# Editing a minibinder against a Prevotella sortase

Target, a Prevotella sortase or one domain of it: MTLYHSSRVVVDKPDILHSRESLDFGKGFYLTRLRSQADKYAERFIRLYNSAVLNIYHFDENLEGFTSHVFEKYDGDWIDYIVACRRLQGHTLYDIIEGGIADDKVYNTVDLYMQGIYTKEQALDMLIYKKPNNQICITSQELLDRNLHYVKSIIL

Starting binder, 94 residues: SEEEYERLRRDLNDLFTLAEDVVYAKRPDDALFNELRRRLNRWADRLRRRYGASGGRRIIRRYLGGPGASAASFTPRKLLEFRDEMRRLFFRAQ

In silico complex, binder last:
Amino acid sequence: MTLYHSSRVVVDKPDILHSRESLDFGKGFYLTRLRSQADKYAERFIRLYNSAVLNIYHFDENLEGFTSHVFEKYDGDWIDYIVACRRLQGHTLYDIIEGGIADDKVYNTVDLYMQGIYTKEQALDMLIYKKPNNQICITSQELLDRNLHYVKSIIL
Amino acid sequence: SEEEYERLRRDLNDLFTLAEDVVYAKRPDDALFNELRRRLNRWADRLRRRYGASGGRRIIRRYLGGPGASAASFTPRKLLEFRDEMRRLFFRAQ
């Protein structure tokens, strides 16, 4: 399948070691199935640097030998995982994770929960009808090297 | 003023992205770090002017240091704590 990654520079050889640590699913290389989501994310780089790069990959979906998980919705298991990752509390349970990102109003709800202003039930109630805006996080360098193949980059 | 608050939120999130670029750069980039500090201080001044929330400059100094501080001193742990404190300042400014 085709996956997209927006960045400051061309990323033809993704590298976990230099990846950001406090993202929604922790340290890893983040991609999306949807070009439109990558384009929206690229807007921050355009605001900061007057350009962005859209990287395009082919992903081999044969995950034999790797652990995987999909969060189908914004639920209690999802919010616990997100909070632990944001607090750097050591979650590398899966080689690849897919699930809803905490952007815009979802981000605010999670932030209010983390601050203790919302209870867990209040936060989840705010999210119960939201359709997840998914991303894919690959946490394993071996999986990146074996299954994710660089195709090209487009300068935005 | 809800629009101004949303612009401040977007700008803060962009500055967090810039902060990540400083922290996770393959080589320390003191010029980028100094630019980050300048933009954060301007953002903190906007928050204070528009909403009366002080303390942003103090938080920035605590975690990023003064203009002579090295980018290498701004670690992933410091970035985590810095973001949490800036978010708390921003949320309480409403």

The site combines a helical face of the target (Arg44, Phe45, Arg47, Leu48, Tyr49), a loop carrying Arg20 and Glu21, and a region around Leu88 and Tyr107. Binder helix 1 lies along the face and loop, while helix 4 reaches the remaining region. Every structure and binding outcome here is computed, not measured.

Each variant is built from and compared with the template, the best design so far. All edits are in the binder.

## Helices 1 and 4

Variant 1, R87N in helix 4, ranks far lower. Binder Arg87 rests against target Tyr107, and with Asn there the complex cannot be modelled reliably. Arginine's long chain and flat, charged tip suit an aromatic ring, which the shorter Asn may fail to reach.

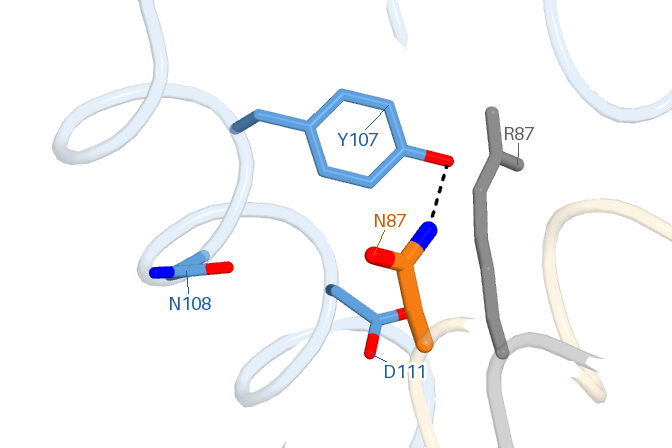
R87N beside target Tyr107, Asn108 and Asp111, with the old side chain gray, the new one orange and target residues blue. Throughout, dashed lines are the polar contacts of just the one model drawn; the text counts only contacts that most of the models share.

Variant 2 combines T17S, D21E, R77K and R83D and is computed to be strongly unfavorable. In the template, Thr17 hydrogen-bonds to target Arg44 and touches Phe45 and Leu48, while Asp21 engages target Arg20 and Tyr49. Binder Arg77 meets target Leu88, and Arg83 has no steady partner. Losing threonine's methyl or lengthening the acid could disturb the fit, but no dependable pose emerges to test either idea.

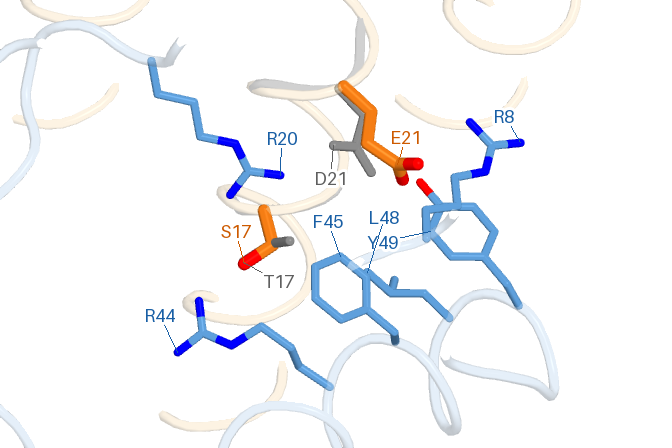
T17S and D21E, overlaid on the template's pose, near target Arg20, Arg44, Phe45 and Tyr49.

With D14I, T17M, Y24Q and R77H in variant 3, predicted affinity falls sharply. Ile cannot keep binder Asp14's salt bridge to target Arg47, Met lacks Thr17's hydroxyl, and Gln removes the ring lying against target Arg20 and Glu21. The placement is uncertain, so these losses and the change beside target Leu88 remain only possible causes.

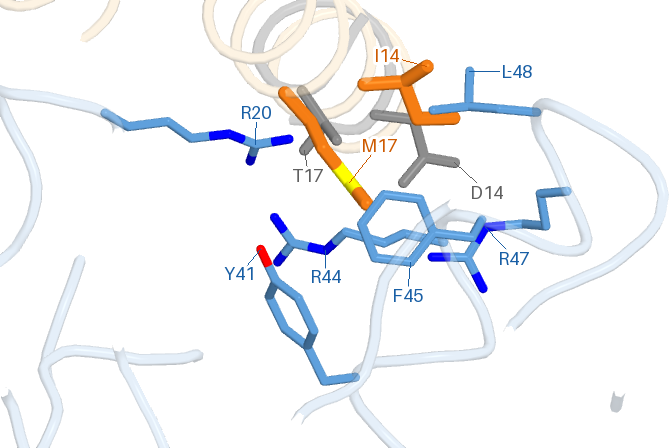
T17M and D14I, overlaid on the template's pose, near target Arg44, Phe45, Arg47 and Leu48.

Variant 4, L18M in helix 1, ranks far higher. Met touches the same target residues as Leu, namely Leu48 and Tyr49. Elsewhere, binder Tyr24 gains contact with target His18 and Ser19, and binder Arg39 hydrogen-bonds to the Leu48 backbone. A flexible, unbranched side chain may let the helix settle better on this hydrophobic patch. This variant becomes the template.

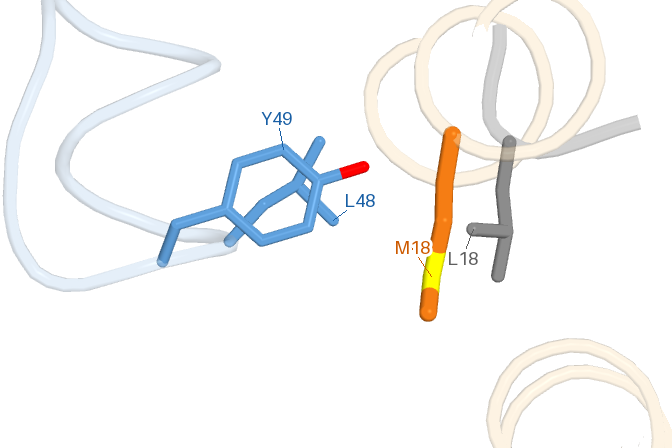
L18M beside target Leu48 and Tyr49.

## Around the target's His18 loop

Variant 5 brings Y24W, R27E, P28R and L80R, and is predicted to improve binding. Binder Trp24 keeps contact with target His18, Ser19 and Glu21, trading Arg20 for Lys27 and losing Tyr's hydrogen bond to the Glu21 backbone. Position 80 leaves target Leu88 to form a salt bridge with Glu21. Binder loop positions 27 and 28 have no steady partners before or after, while Arg9 and Asn13 gain contacts with target Lys105 and Asp104, respectively.

The broader ring and new charge pair are plausible contributors, though neither is isolated. All four edits pass into the template.

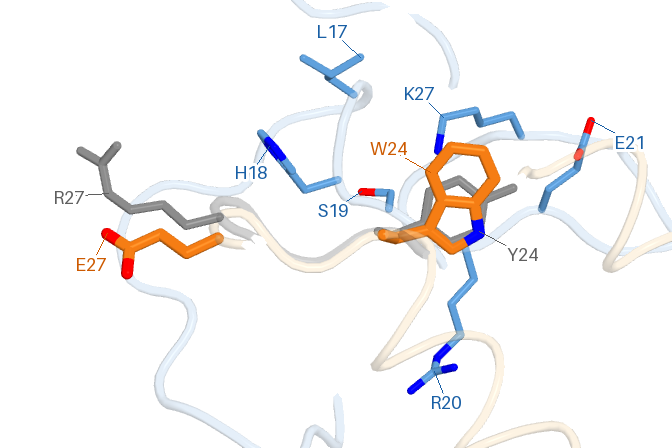
Y24W and R27E, with target His18, Ser19, Arg20, Glu21 and Lys27.

K26H, variant 6, leaves predicted affinity about level. Binder Lys26, in the loop after helix 1, leans on target His18. His keeps that contact and adds a hydrogen bond, perhaps too exposed to water to help much. The template retains Lys26.

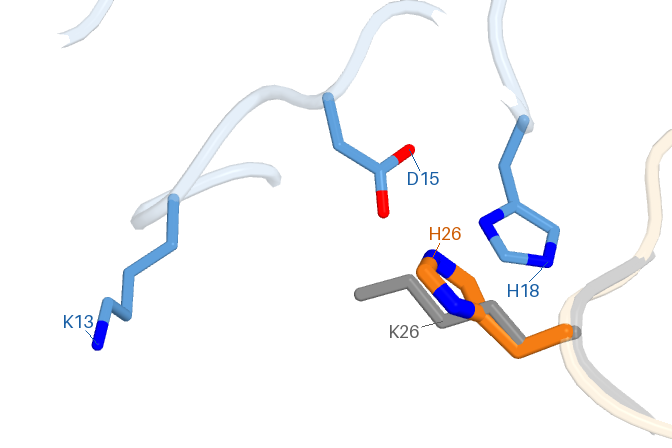
K26H near target Lys13, Asp15 and His18.

## Polar contacts across the site

Variant 7 carries D14I, E20D, R39K and R80M and is far inferior by the score. The edits remove the charges that pair with target Arg47 and Glu21, and shorten the side chains that hydrogen-bond to the target backbone at Glu21 and Leu48. This could weaken several anchors at once, but the model finds no trustworthy arrangement.

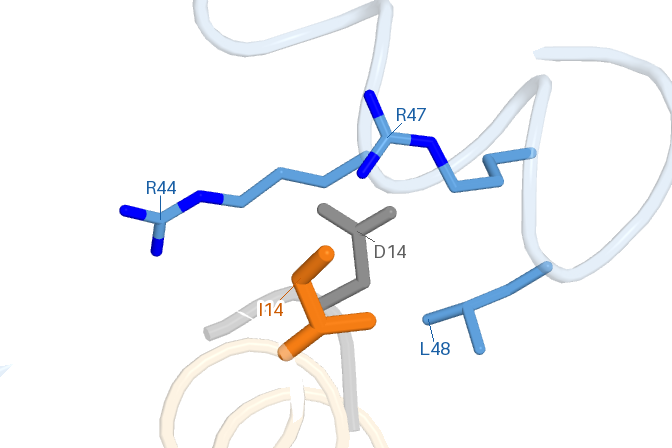
D14I beside target Arg44, Arg47 and Leu48.

Together, D21N, R80K, R87L and F91W are predicted to impair binding severely in variant 8. Template Asp21 touches target Arg8 and hydrogen-bonds to Tyr49, and Phe91 sits against target Asp104, Lys105 and Asn108. The edits neutralize that acid, enlarge that ring and replace the arginines facing target Glu21 and Tyr107. With the pose unresolved, no one edit can be blamed.

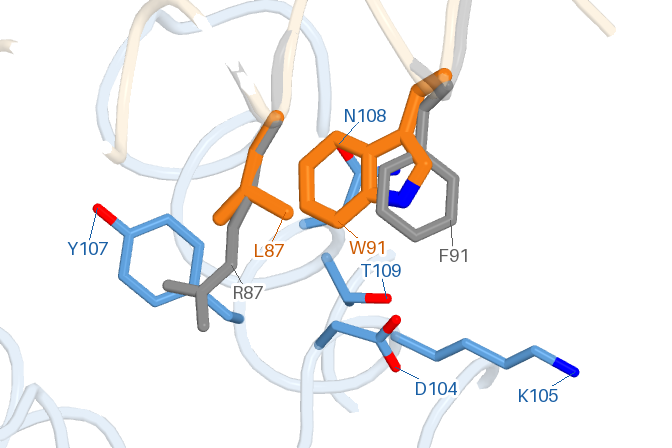
F91W and R87L, overlaid on the template's pose, near target Asp104, Lys105, Tyr107 and Asn108.

Variant 9, with E20Y, R83V, D84V and R88Y, ranks much lower. Binder Tyr20 still touches target Arg20, but the hydrogen bonds from positions 20 and 83 to the target's Glu21 backbone disappear. Val84 only grazes target Tyr107, where Asp84 made a hydrogen bond, and gives up a salt bridge to target Arg86. Tyr88 loses the one to target Asp111. Binder Arg9 and Asn13 also lose interactions with target Asp104. These less polar side chains seem poorly matched to such a charged surface.

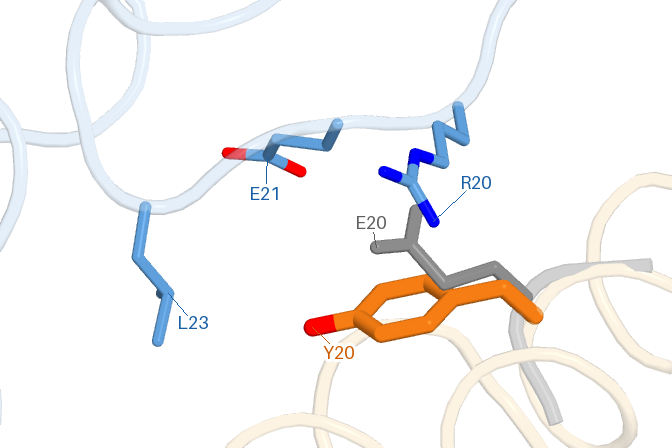
E20Y beside target Arg20, Glu21 and Leu23.

For T17F, L32E, R80L and F91R, variant 10, predicted affinity drops steeply. The binder shifts, and Phe17 touches target Arg20, Arg44 and Phe45 without threonine's hydrogen bond or Leu48 contact. Binder Leu80 trades the Glu21 salt bridge for contact with target Arg87 and Leu88. Binder Arg91 moves to target Asp111, Leu112 and Gln115, and Arg9 loses its pairing with Asp104. New salt bridges, including binder Glu32 to target Arg8, apparently do not make up for the disturbed fit.

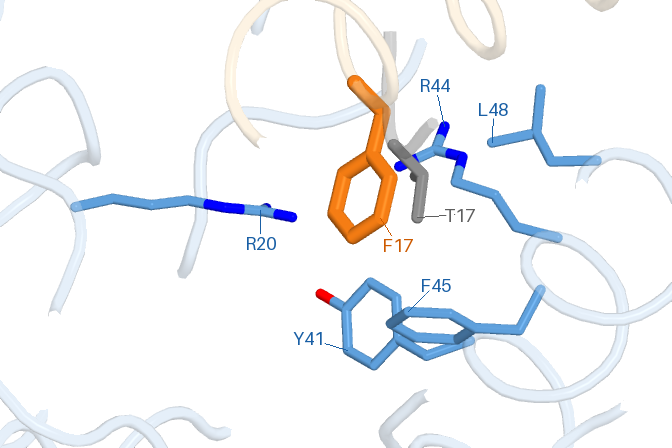
T17F among target Arg20, Tyr41, Arg44, Phe45 and Leu48.

## The binder's first loop and neighboring helices

Variant 11, A25M, is computed to be highly unfavorable. Ala25, just past helix 1, brushes target His18, whereas Met brushes target Arg8. Farther away, binder Arg9 and Asn13 lose contact with target Lys105 and Asp104. The extra bulk may nudge the helix, though such slight local contacts do not explain so large a drop.

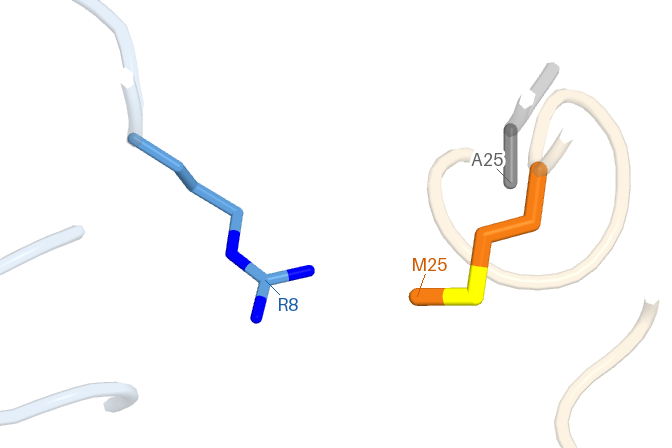
A25M near target Arg8.

R88Q in helix 4, variant 12, ranks about the same as the template. Binder Arg88 forms a salt bridge with target Asp111, while Gln only skims Asp111 and Gln115. That charge pair therefore looks dispensable. The template keeps Arg88.

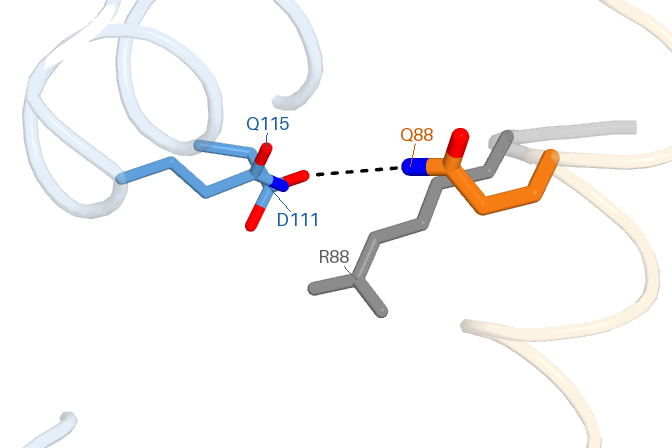
R88Q near target Asp111 and Gln115.

Variant 13 joins N13T, A25M, R80K and R87D, and is greatly inferior by the score. The binder adopts another pose, with Met25 against target Phe45 and Leu48 and its backbone hydrogen-bonded to target Arg20. Thr13 loses target Asp104, Asp87 loses Tyr107, and Lys80 leaves Glu21 to graze Asn108. Methionine's new hydrophobic contacts seem not to offset these losses.

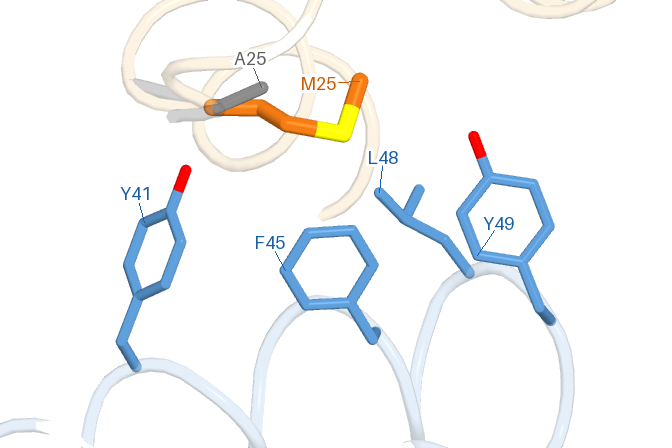
A25M, with the template overlaid on the variant's pose, near target Tyr41, Phe45, Leu48 and Tyr49.

## Helix 2 and the Leu48 face

D14N, L32H, R39E and R87I, variant 14, are predicted to impair binding heavily. Asn14 lacks the charge that pairs with target Arg47, and Glu39 cannot donate arginine's hydrogen bond to the target's Leu48 backbone. The side chains facing target Arg8 and Tyr107 change too. No reliable complex is obtained, leaving the cause open.

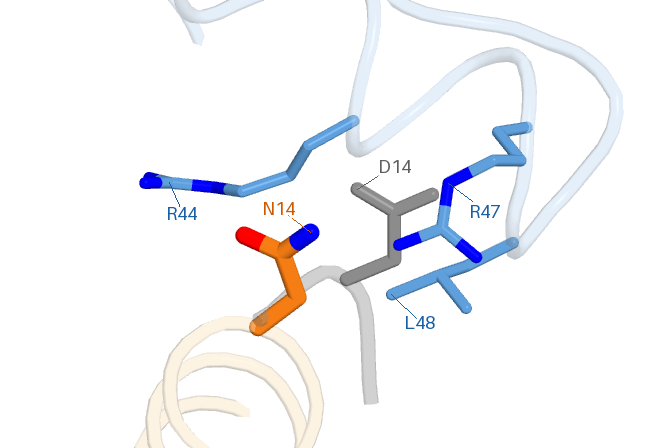
D14N beside target Arg44, Arg47 and Leu48.

Variant 15, L32Y in helix 2, ranks far below the template. Binder Leu32 lies against target Arg8. Tyr32 instead hydrogen-bonds to the target's Arg44 backbone and meets Leu48 and Tyr49, in a different overall pose. The ring occupies a patch previously served by helix 1, suggesting that it favors a competing, poorer arrangement.

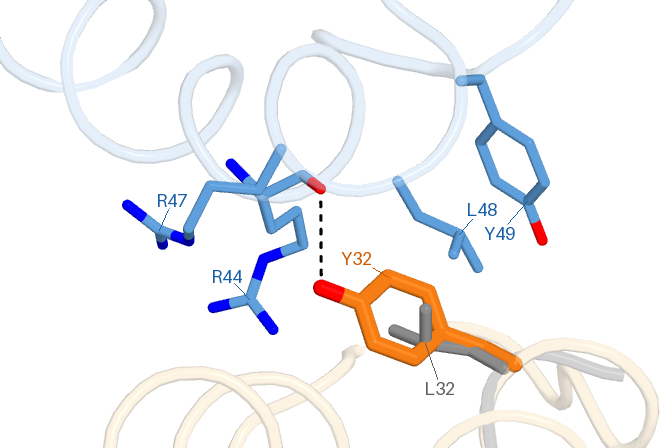
L32Y, with the template overlaid on the variant's pose, near target Arg44, Arg47, Leu48 and Tyr49.

## What the target favors

The best design is variant 5, carrying L18M, Y24W, R27E, P28R and L80R. It ranks far above the start and has a confidently modelled interface.

Final binder: SEEEYERLRRDLNDLFTMAEDVVWAKERDDALFNELRRRLNRWADRLRRRYGASGGRRIIRRYLGGPGASAASFTPRKLREFRDEMRRLFFRAQ

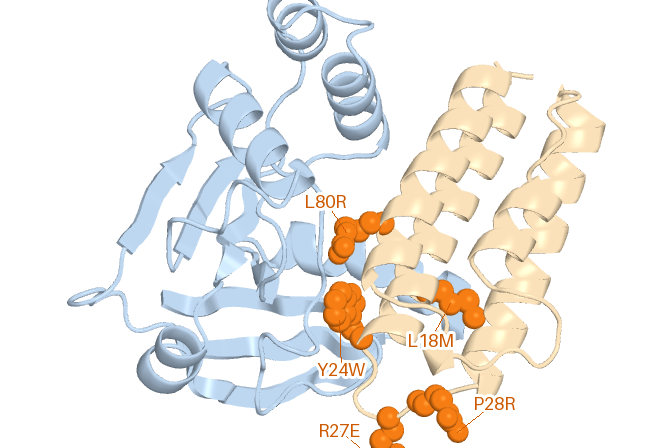
The final complex, with the target pale blue, the binder pale orange and side chains that differ from the start as orange spheres.

The predictions favor a flexible hydrophobic residue, Met, at binder position 18 against target Leu48 and Tyr49, and Arg over Asn at 87 against target Tyr107. They also favor a small Ala at 25 and Leu at 32 beside target Arg8. Each of these rests on a single edit.

Support for the rest comes from modelled contacts and grouped edits. On helix 1, the predictions favor an acid at 14 for target Arg47, a compact Thr at 17 by Arg44 and Phe45, Asp at 21 for Tyr49, and a broad aromatic at 24 on the His18 loop. Binder Arg39 and Arg80 suit the target's Leu48 backbone and Glu21, respectively. Binder Arg9, Asn13 and Phe91 cover the area around target Asp104, and Asp84 pairs with target Arg86.

Binder positions 26 and 88 tolerate His and Gln with little predicted change. The predictions argue against extra bulk at 25 or 32, stripping several polar contacts together, and gaining new contacts at the cost of the established pose.